Reshaping a nanobody against a Paraflavitalea N-acetyltransferase

The starting design is a 113-residue nanobody that sits against strands and a neighboring helix of its target, an N-acetyltransferase from Paraflavitalea. Every structure and binding effect described here comes from computer prediction, not laboratory measurement.

Target sequence: MQPIEIRYATLDDLEAIRALYHAVTLQGSGIARRTAEVTDQYIRSFIRKSLDQGIILVAQQSVSGELVAEVHTARMEPAVFSHVLSDLTIVVHPAFQQYGIGRNIFQALLKEVEDHHPGILRVELVAKESNERALKFYELLGFIKEGRFEKRIASDGGGFEADIPMAWFNPKYK

Starting nanobody: DVQLVESGGGLVQPGGSLRLSCAASESISPLHQNAWYRQGPGEQRELVAVITSESKTKYADSVKGRFTISRDNAKNMVYLLMSNLRPEDTAVYYCNRGRSDPWGQGTQVTVSS

In silico complex, binder last:
């Protein structure tokens, strides 16, 4: 596998992030959005919000320049939640999902919180109950399950399933 | 918001050298890429140099071999060492992280005999 650079995204990455997200959505699920819901406005919005109030990282192949993973999260708006990063999304390009890139970029995110975000105590996410792989992945990274949101996400068959809220706590919080 | 403040510009003769500095108002993660841009009279702002999170560098063709971008993450500083300056290098120089930050006032470089 080519060398991978993990770095902050910039607004110049908009087209490349769109390509990554479309590859993920066209191969089925990897995020809750369908391809048509991944608009330039959506992508620009989460880049700006995460750079201003959070963290957004990309994994880029050193030779091709192609983006193979992206993770973003941002602070919640009200001041009482200013210690919380939420709205976390991670995508890994379908062709690169068995090389540990998702683990590497997520570990870089948590290290970034420890090294450069001492005011952040809590990083939170949700994963649907049926996504056992994601739930195990987050637990191996040190996330703890905190409950169940019953019937929160729709299933294609007309039913609903639970979302599982999980959190990681910054050991360097001051 | 991180504020980036450029300094180190001035009047210099052709063939001379200057070192520009970019100071950040708060600690900057080494995972950021940093860049220098310039804008000459009546021109659009153009990318001059980039330093990546792995400290690899890229330059506009017009400045290759003459300009060197560097950074000191411990001091929250980015530099542009400009040597063998030419009149066409006259511009206001700005630092930014891929057009993701507000633009500062920049620092004027004037190359004239």
């Amino acid at each position: 596998m080519q060398p991978i650079e993990i770095r902050y995204a910039t607004l110049d990455d908009l087209e490349a992030i769109r390509a990554l997200y479309h590859a993920v959505t066209l191969q089925g699920s990897g995020i809750a959005r369908r391809t048509a819901e991944v608009t330039d406005q959506y992508i620009r919005s989460f880049i700006r919000k995460s750079l201003d109030q959070g963290i957004i990282l990309v994994a880029q192949q050193s030779v091709s320049g192609e983006l193979v993973a992206e993770v973003h999260t941002a602070r919640m708006e009200p001041a009482v939640f200013s210690h919380v990063l939420s709205d976390l999304t991670i995508v890994v390009h379908p062709a690169f999902q068995q090389y540990g890139i998702g683990r590497n970029i997520f570990q870089a995110l948590l290290k970034e919180v420890e090294d450069h975000h001492p005011g952040i105590l809590r990083v939170e996410l949700v994963a649907k109950e049926s996504n056992e792989r994601a739930l195990k992945f987050y637990e191996l990274l040190g996330f703890i399950k905190e409950g169940r949101f019953e019937k929160r996400i729709a299933s294609d068959g007309g039913g609903f399933e639970a979302d599982i809220p999980m959190a990681w706590f910054n050991p360097k919080y001051k | 918001d991180v504020q980036l403040v450029e300094s180190g510009g001035g009047l210099v003769q052709p063939g001379g050298s200057l070192r520009l500095s970019c100071a950040a108002s708060e600690s900057i993660s080494p995972l950021h890429q940093n860049a220098w841009y310039r804008q000459g009279p009546g021109e659009q702002r153009e990318l001059v140099a980039v330093i990546t999170s792995e400290s690899k560098t890229k330059y506009a063709d017009s400045v290759k071999g003459r300009f060197t971008i560097s950074r000191d993450n411990a001091k929250n500083m980015v530099y542009l060492l400009m040597s063998n300056l030419r009149p066409e290098d006259t511009a206001v120089y700005y630092c930014n992280r891929g057009r993701s930050d507000p633009w500062g006032q920049g620092t004027q470089v004037t190359v004239s005999s």

Numbering runs sequentially along each chain, not by an antibody scheme, and residues belong to the nanobody unless marked as the target's. In the first binding loop, CDR1, Leu31 and His32 lie against target Tyr8. Ser53 in CDR2 hydrogen-bonds to target Glu5, and Arg99 in CDR3 forms a salt bridge with target Asp12.

Mutant 1. Problem: Ser29 hydrogen-bonds to target Glu112 and rests on target His116, while Gly98 and Ser100 graze the area around target Thr10. Would S29N, G98L and S100Q be a gain or a loss? Solution: A large predicted loss, with no reliable pose. Disturbing the serine's bond or adding bulk at 98 could be responsible.

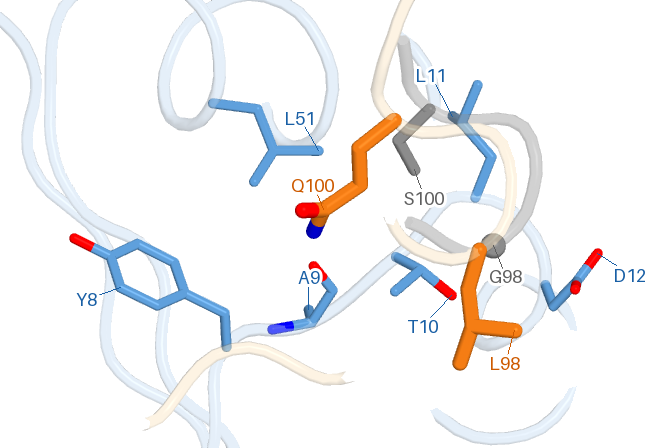
S100Q and G98L overlaid on the earlier pose near target Thr10, Asp12 and Leu51, with old side chains gray, new ones orange and target residues blue. The close-ups each come from a single predicted structure, whose polar contacts are dashed; the text follows the consensus of the predictions, so the two can differ.

Mutant 2. Problem: Leu31 shares a backbone hydrogen bond with target Tyr8 and nestles against target Tyr8, Leu57 and Glu112; Ile28 and Ser100 make only glancing contact. Would dropping I28V, L31P and S100R mean missing a better binder? Solution: No, predicted binding falls steeply, and the placement is uncertain. Proline lacks a backbone NH, so it may disrupt the backbone pairing.

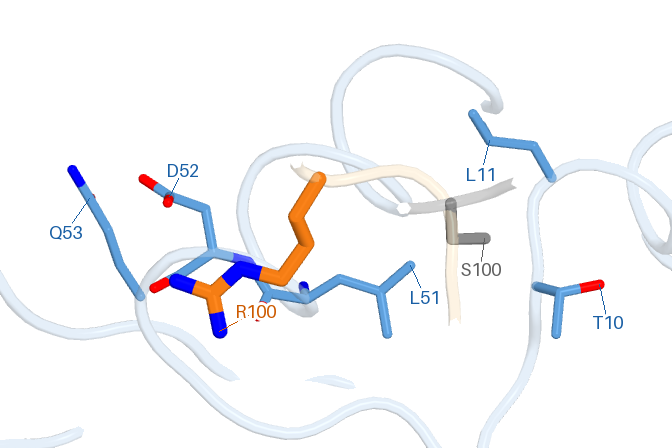
S100R overlaid on the earlier pose near target Thr10, Leu11 and Leu51.

Mutant 3. Problem: Leu31 and His32 lean on target Tyr8, and Gly98 skims target Asp12. With L31T, H32K and G98R, which way would binding move? Solution: Sharply downward, the model predicts. No dependable pose emerges, perhaps because threonine and lysine cover the tyrosine ring poorly.

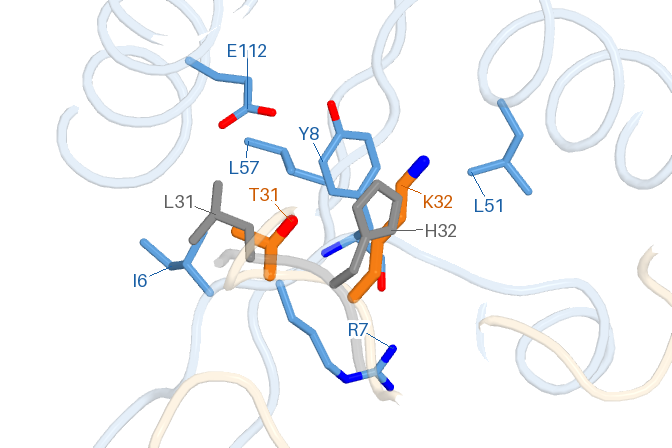
L31T and H32K overlaid on the earlier pose near target Tyr8 and Leu57.

Mutant 4. Problem: Ser27, Thr52 and Ser100 just brush target His116, Glu5 and Leu51, respectively. Would S27R, T52N and S100D help or hurt? Solution: They hurt predicted binding badly and leave the docking unresolved. Such light contacts don't explain so large a drop.

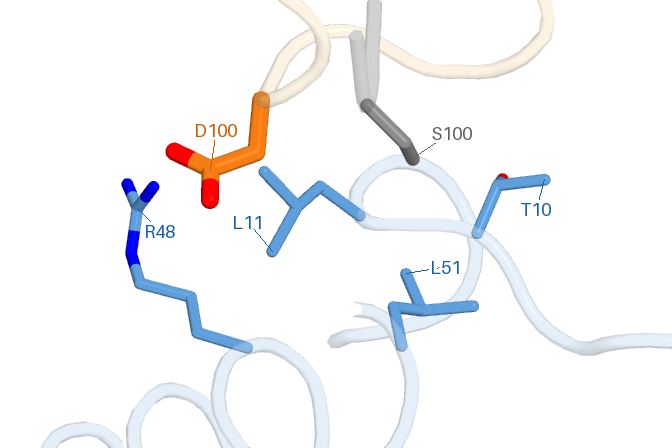
S100D overlaid on the earlier pose near target Arg48 and Leu51.

Mutant 5. Problem: L31V and H32I replace the neighbors resting on target Tyr8. Would skipping them mean missing an improvement? Solution: No, modelled binding is far worse, with no trustworthy pose. Both newcomers are hydrophobic but branch close to the backbone, suggesting that shape matters as well as greasiness.

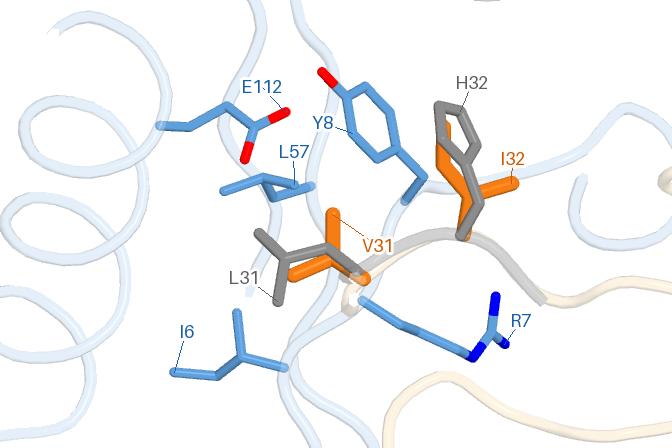
L31V and H32I overlaid on the earlier pose near target Tyr8 and Leu57.

Mutant 6. Problem: Pro30 grazes target His116, and Ser53 hydrogen-bonds to target Glu5 and the backbone of target Ile6. Where would P30H and S53E send binding? Solution: Far downward in the prediction, so the starting design stays. The pose is uncertain; glutamate may forfeit the serine's side-chain bonding and repel target Glu5.

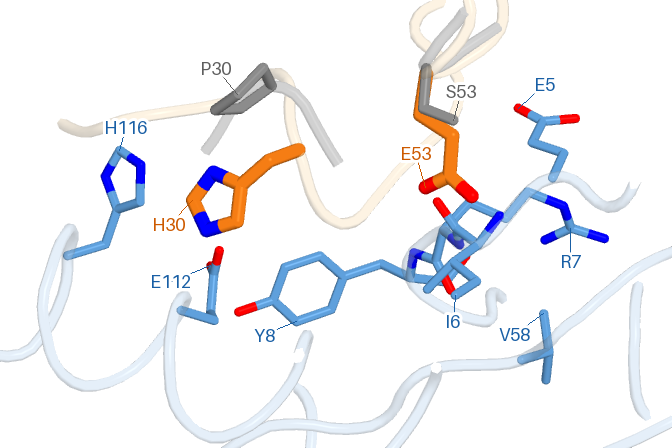
S53E and P30H overlaid on the earlier pose near target Glu5, Ile6 and His116.

Mutant 7. Problem: Glu54 presses against the like-charged target Glu5, Gly98 skims target Thr10, and Ser100 brushes target Leu51. Would E54D, G98Q and S100R be a gain or a loss? Solution: A predicted gain, and all three carry forward. Arg100 lies against target Leu51 and hydrogen-bonds to its backbone, while Gln98 stays marginal. The shorter Asp54 remains near target Glu5 but stops pressing on it; Gln33 now hydrogen-bonds to that glutamate, and Ser53 settles against it. Either region could explain the gain, though S100R also appeared in mutant 2 and so guarantees nothing.

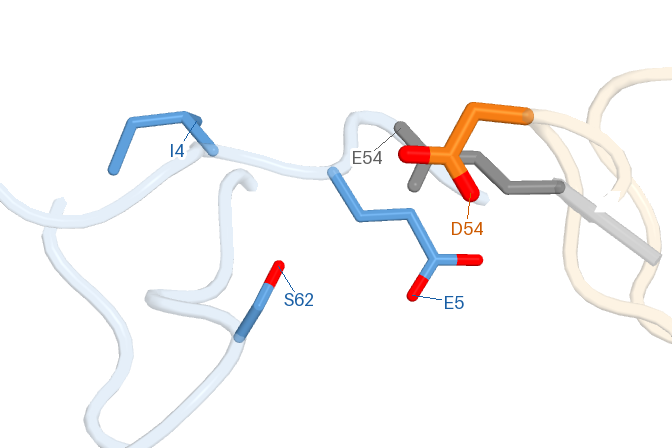
E54D beside target Ile4, Glu5 and Ser62.

Mutant 8. Problem: Ile28 hardly reaches target His116, and His32 rests on target Tyr8. Would dropping I28V and H32F mean missing a better binder? Solution: Yes, predicted binding improves, and both swaps join the best design so far. Val28 remains peripheral, Phe32 keeps the tyrosine contact, and Asp54 now leans on target Glu5. A less polar ring may suit the tyrosine better, but neither swap is tested alone.

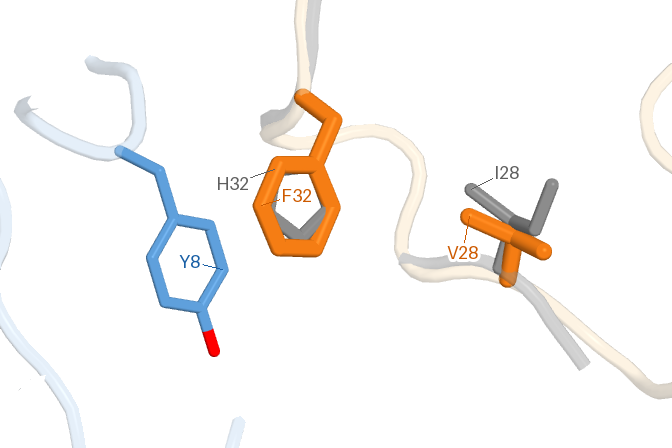
H32F and I28V shown with target Tyr8.

Mutant 9. Problem: Ser27 grazes target His116, Gln33 bonds to target Glu5 and lies along target Arg7, and Gln98 now rests on target Thr10. With S27P, Q33R and Q98E, which way would binding move? Solution: Upward, the model predicts, and all three are kept. Arg33 forms a salt bridge with target Glu5 and a hydrogen bond with target Gln60, plausibly outweighing its closeness to the positive target Arg7. Leu31 also reaches target Ile6, while Pro27 and Glu98 make little contact.

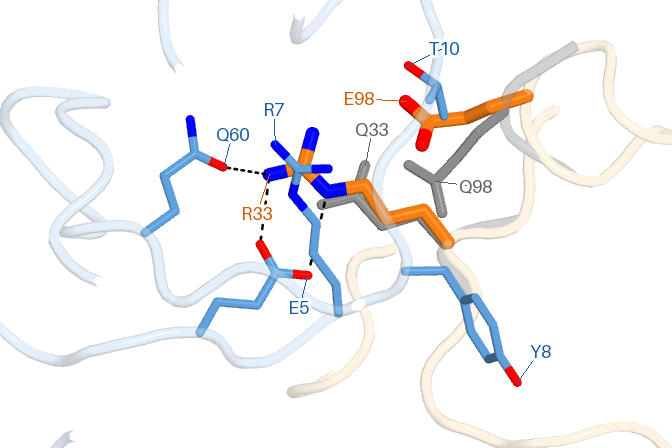
Q33R and Q98E with target Glu5, Arg7, Thr10 and Gln60.

Mutant 10. Problem: Pro27 skims target His116, Ser29 bonds to target Glu112, and Phe32 covers target Tyr8. Would P27R, S29I and F32N be a gain or a loss? Solution: A heavy computed loss, without a reliable pose. Losing the serine's hydroxyl and the aromatic ring together is a likely cause.

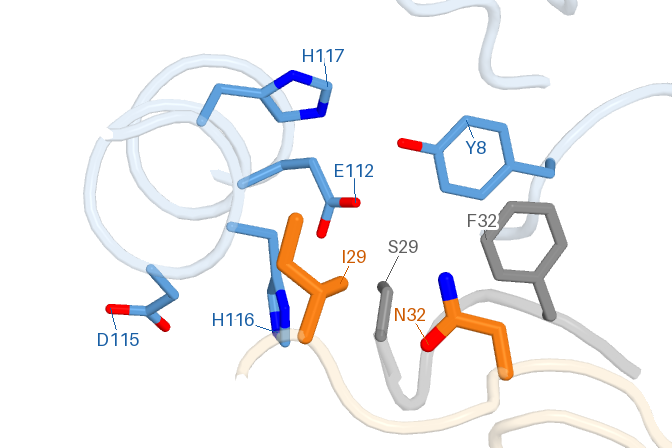
S29I and F32N overlaid on the earlier pose near target Tyr8, Glu112 and His116.

Mutant 11. Problem: Leu31 sits among target Ile6, Tyr8, Leu57 and Glu112, Phe32 meets the same tyrosine, and Glu98 brushes target Thr10. Would omitting L31M, F32L and E98L cost us a better binder? Solution: No, expected binding is much weaker, and the placement is unclear. Even similarly hydrophobic residues may fit poorly around the tyrosine.

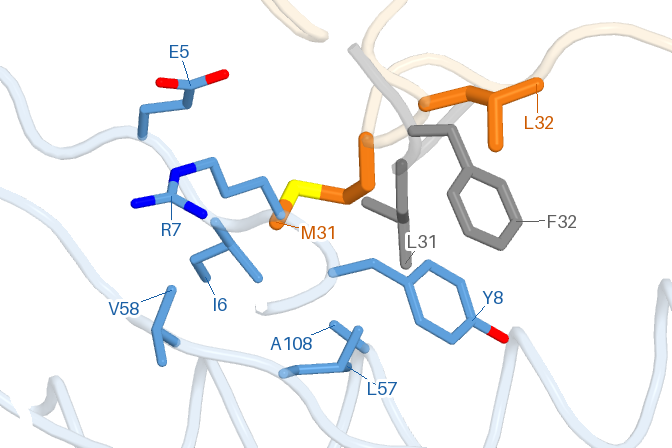
L31M and F32L overlaid on the earlier pose near target Ile6, Tyr8 and Leu57.

Mutant 12. Problem: Leu31 occupies the patch around target Tyr8, Ser53 bonds to target Glu5 and Ile6, and Lys56 grazes target Pro3 and Ser62. Where would L31D, S53R and K56P take binding? Solution: Steeply downward in the model, with no convincing pose. Burying aspartate is probably costly, and arginine may be too large at 53 despite its favorable charge.

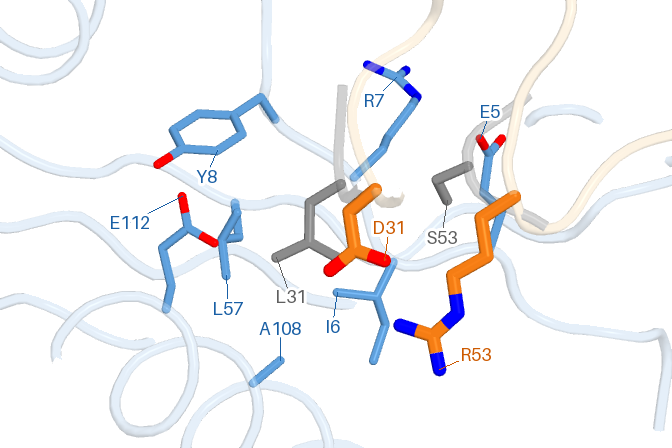
L31D and S53R overlaid on the earlier pose near target Glu5, Tyr8 and Glu112.

Mutant 13. Problem: Ser29 bonds to target Glu112, while Leu31 and Phe32 hold target Tyr8. Would S29L, L31I and F32A help or hurt? Solution: They greatly hurt predicted binding, and the docking is uncertain. The missing hydroxyl and ring could explain this, so isoleucine's own effect is unknown.

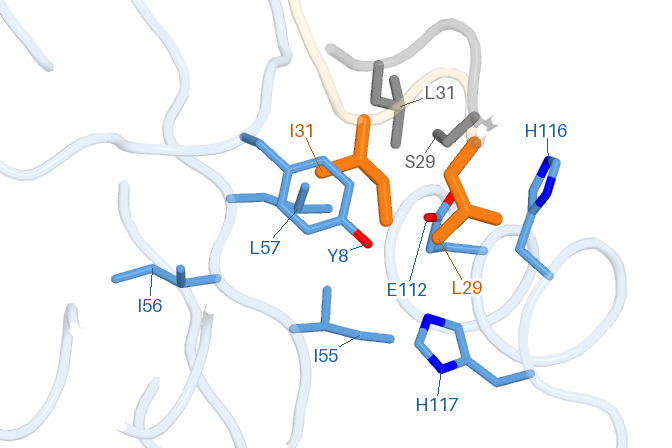
L31I and S29L overlaid on the earlier pose near target Tyr8, Leu57 and Glu112.

Mutant 14. Problem: Leu31 and Phe32 contact target Tyr8, and Arg33 links target Glu5 and Gln60. Would passing over L31H, F32L and R33S mean missing a gain? Solution: No, computed binding drops sharply. No dependable pose appears, perhaps because the packing changes just as the salt bridge is removed.

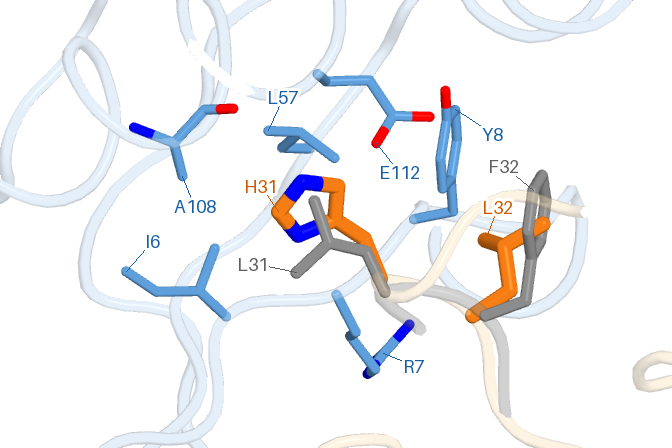
L31H and F32L overlaid on the earlier pose near target Ile6, Tyr8 and Leu57.

Mutant 15. Problem: Arg33 and Asp54 meet target Glu5, and Arg100 bonds to the backbone of target Leu51. With R33Y, D54Y and R100F, which way would binding move? Solution: Far downward, the model predicts, leaving the pose unresolved. The bulky rings probably cannot replace the arginines' polar contacts.

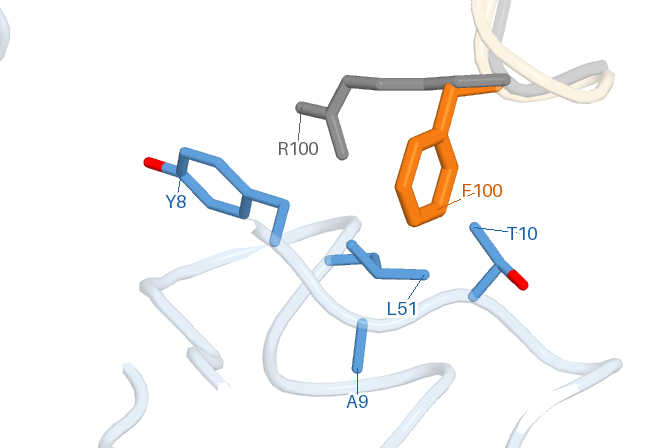
R100F overlaid on the earlier pose near target Thr10 and Leu51.

The best design overall is mutant 9, which carries S27P, I28V, H32F, Q33R, E54D, G98E and S100R relative to the start. Its predicted binding is far better than the starting design's, and its interface is modelled with confidence, although Arg99's original salt bridge no longer features.

Final nanobody: DVQLVESGGGLVQPGGSLRLSCAASEPVSPLFRNAWYRQGPGEQRELVAVITSDSKTKYADSVKGRFTISRDNAKNMVYLLMSNLRPEDTAVYYCNRERRDPWGQGTQVTVSS

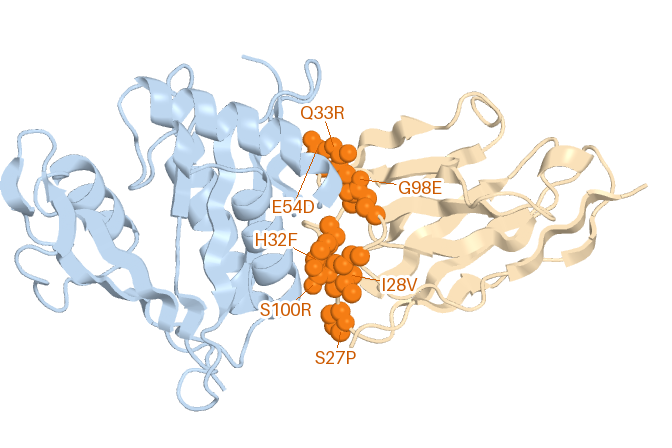
The whole final complex, with the target pale blue, the nanobody pale orange and side chains that differ from the start as orange spheres.

So what does this target want? The predictions favor leucine at 31, pairing backbones with target Tyr8 and packing among target Ile6 and Leu57, with phenylalanine beside it at 32. They favor small hydrogen-bonding serines at 29 and 53, facing target Glu112 and Glu5, with Thr52 and Asp54 also resting on the latter. Arginine appears to suit 33, where it reaches target Glu5 and Gln60, and 100, where it meets the backbone of target Leu51.

The predictions argue against replacing Leu31 even with a similar residue, removing the ring at 32, enlarging either serine, or trading the arginines for aromatics. Because every mutant combines swaps, each of these preferences is an inference.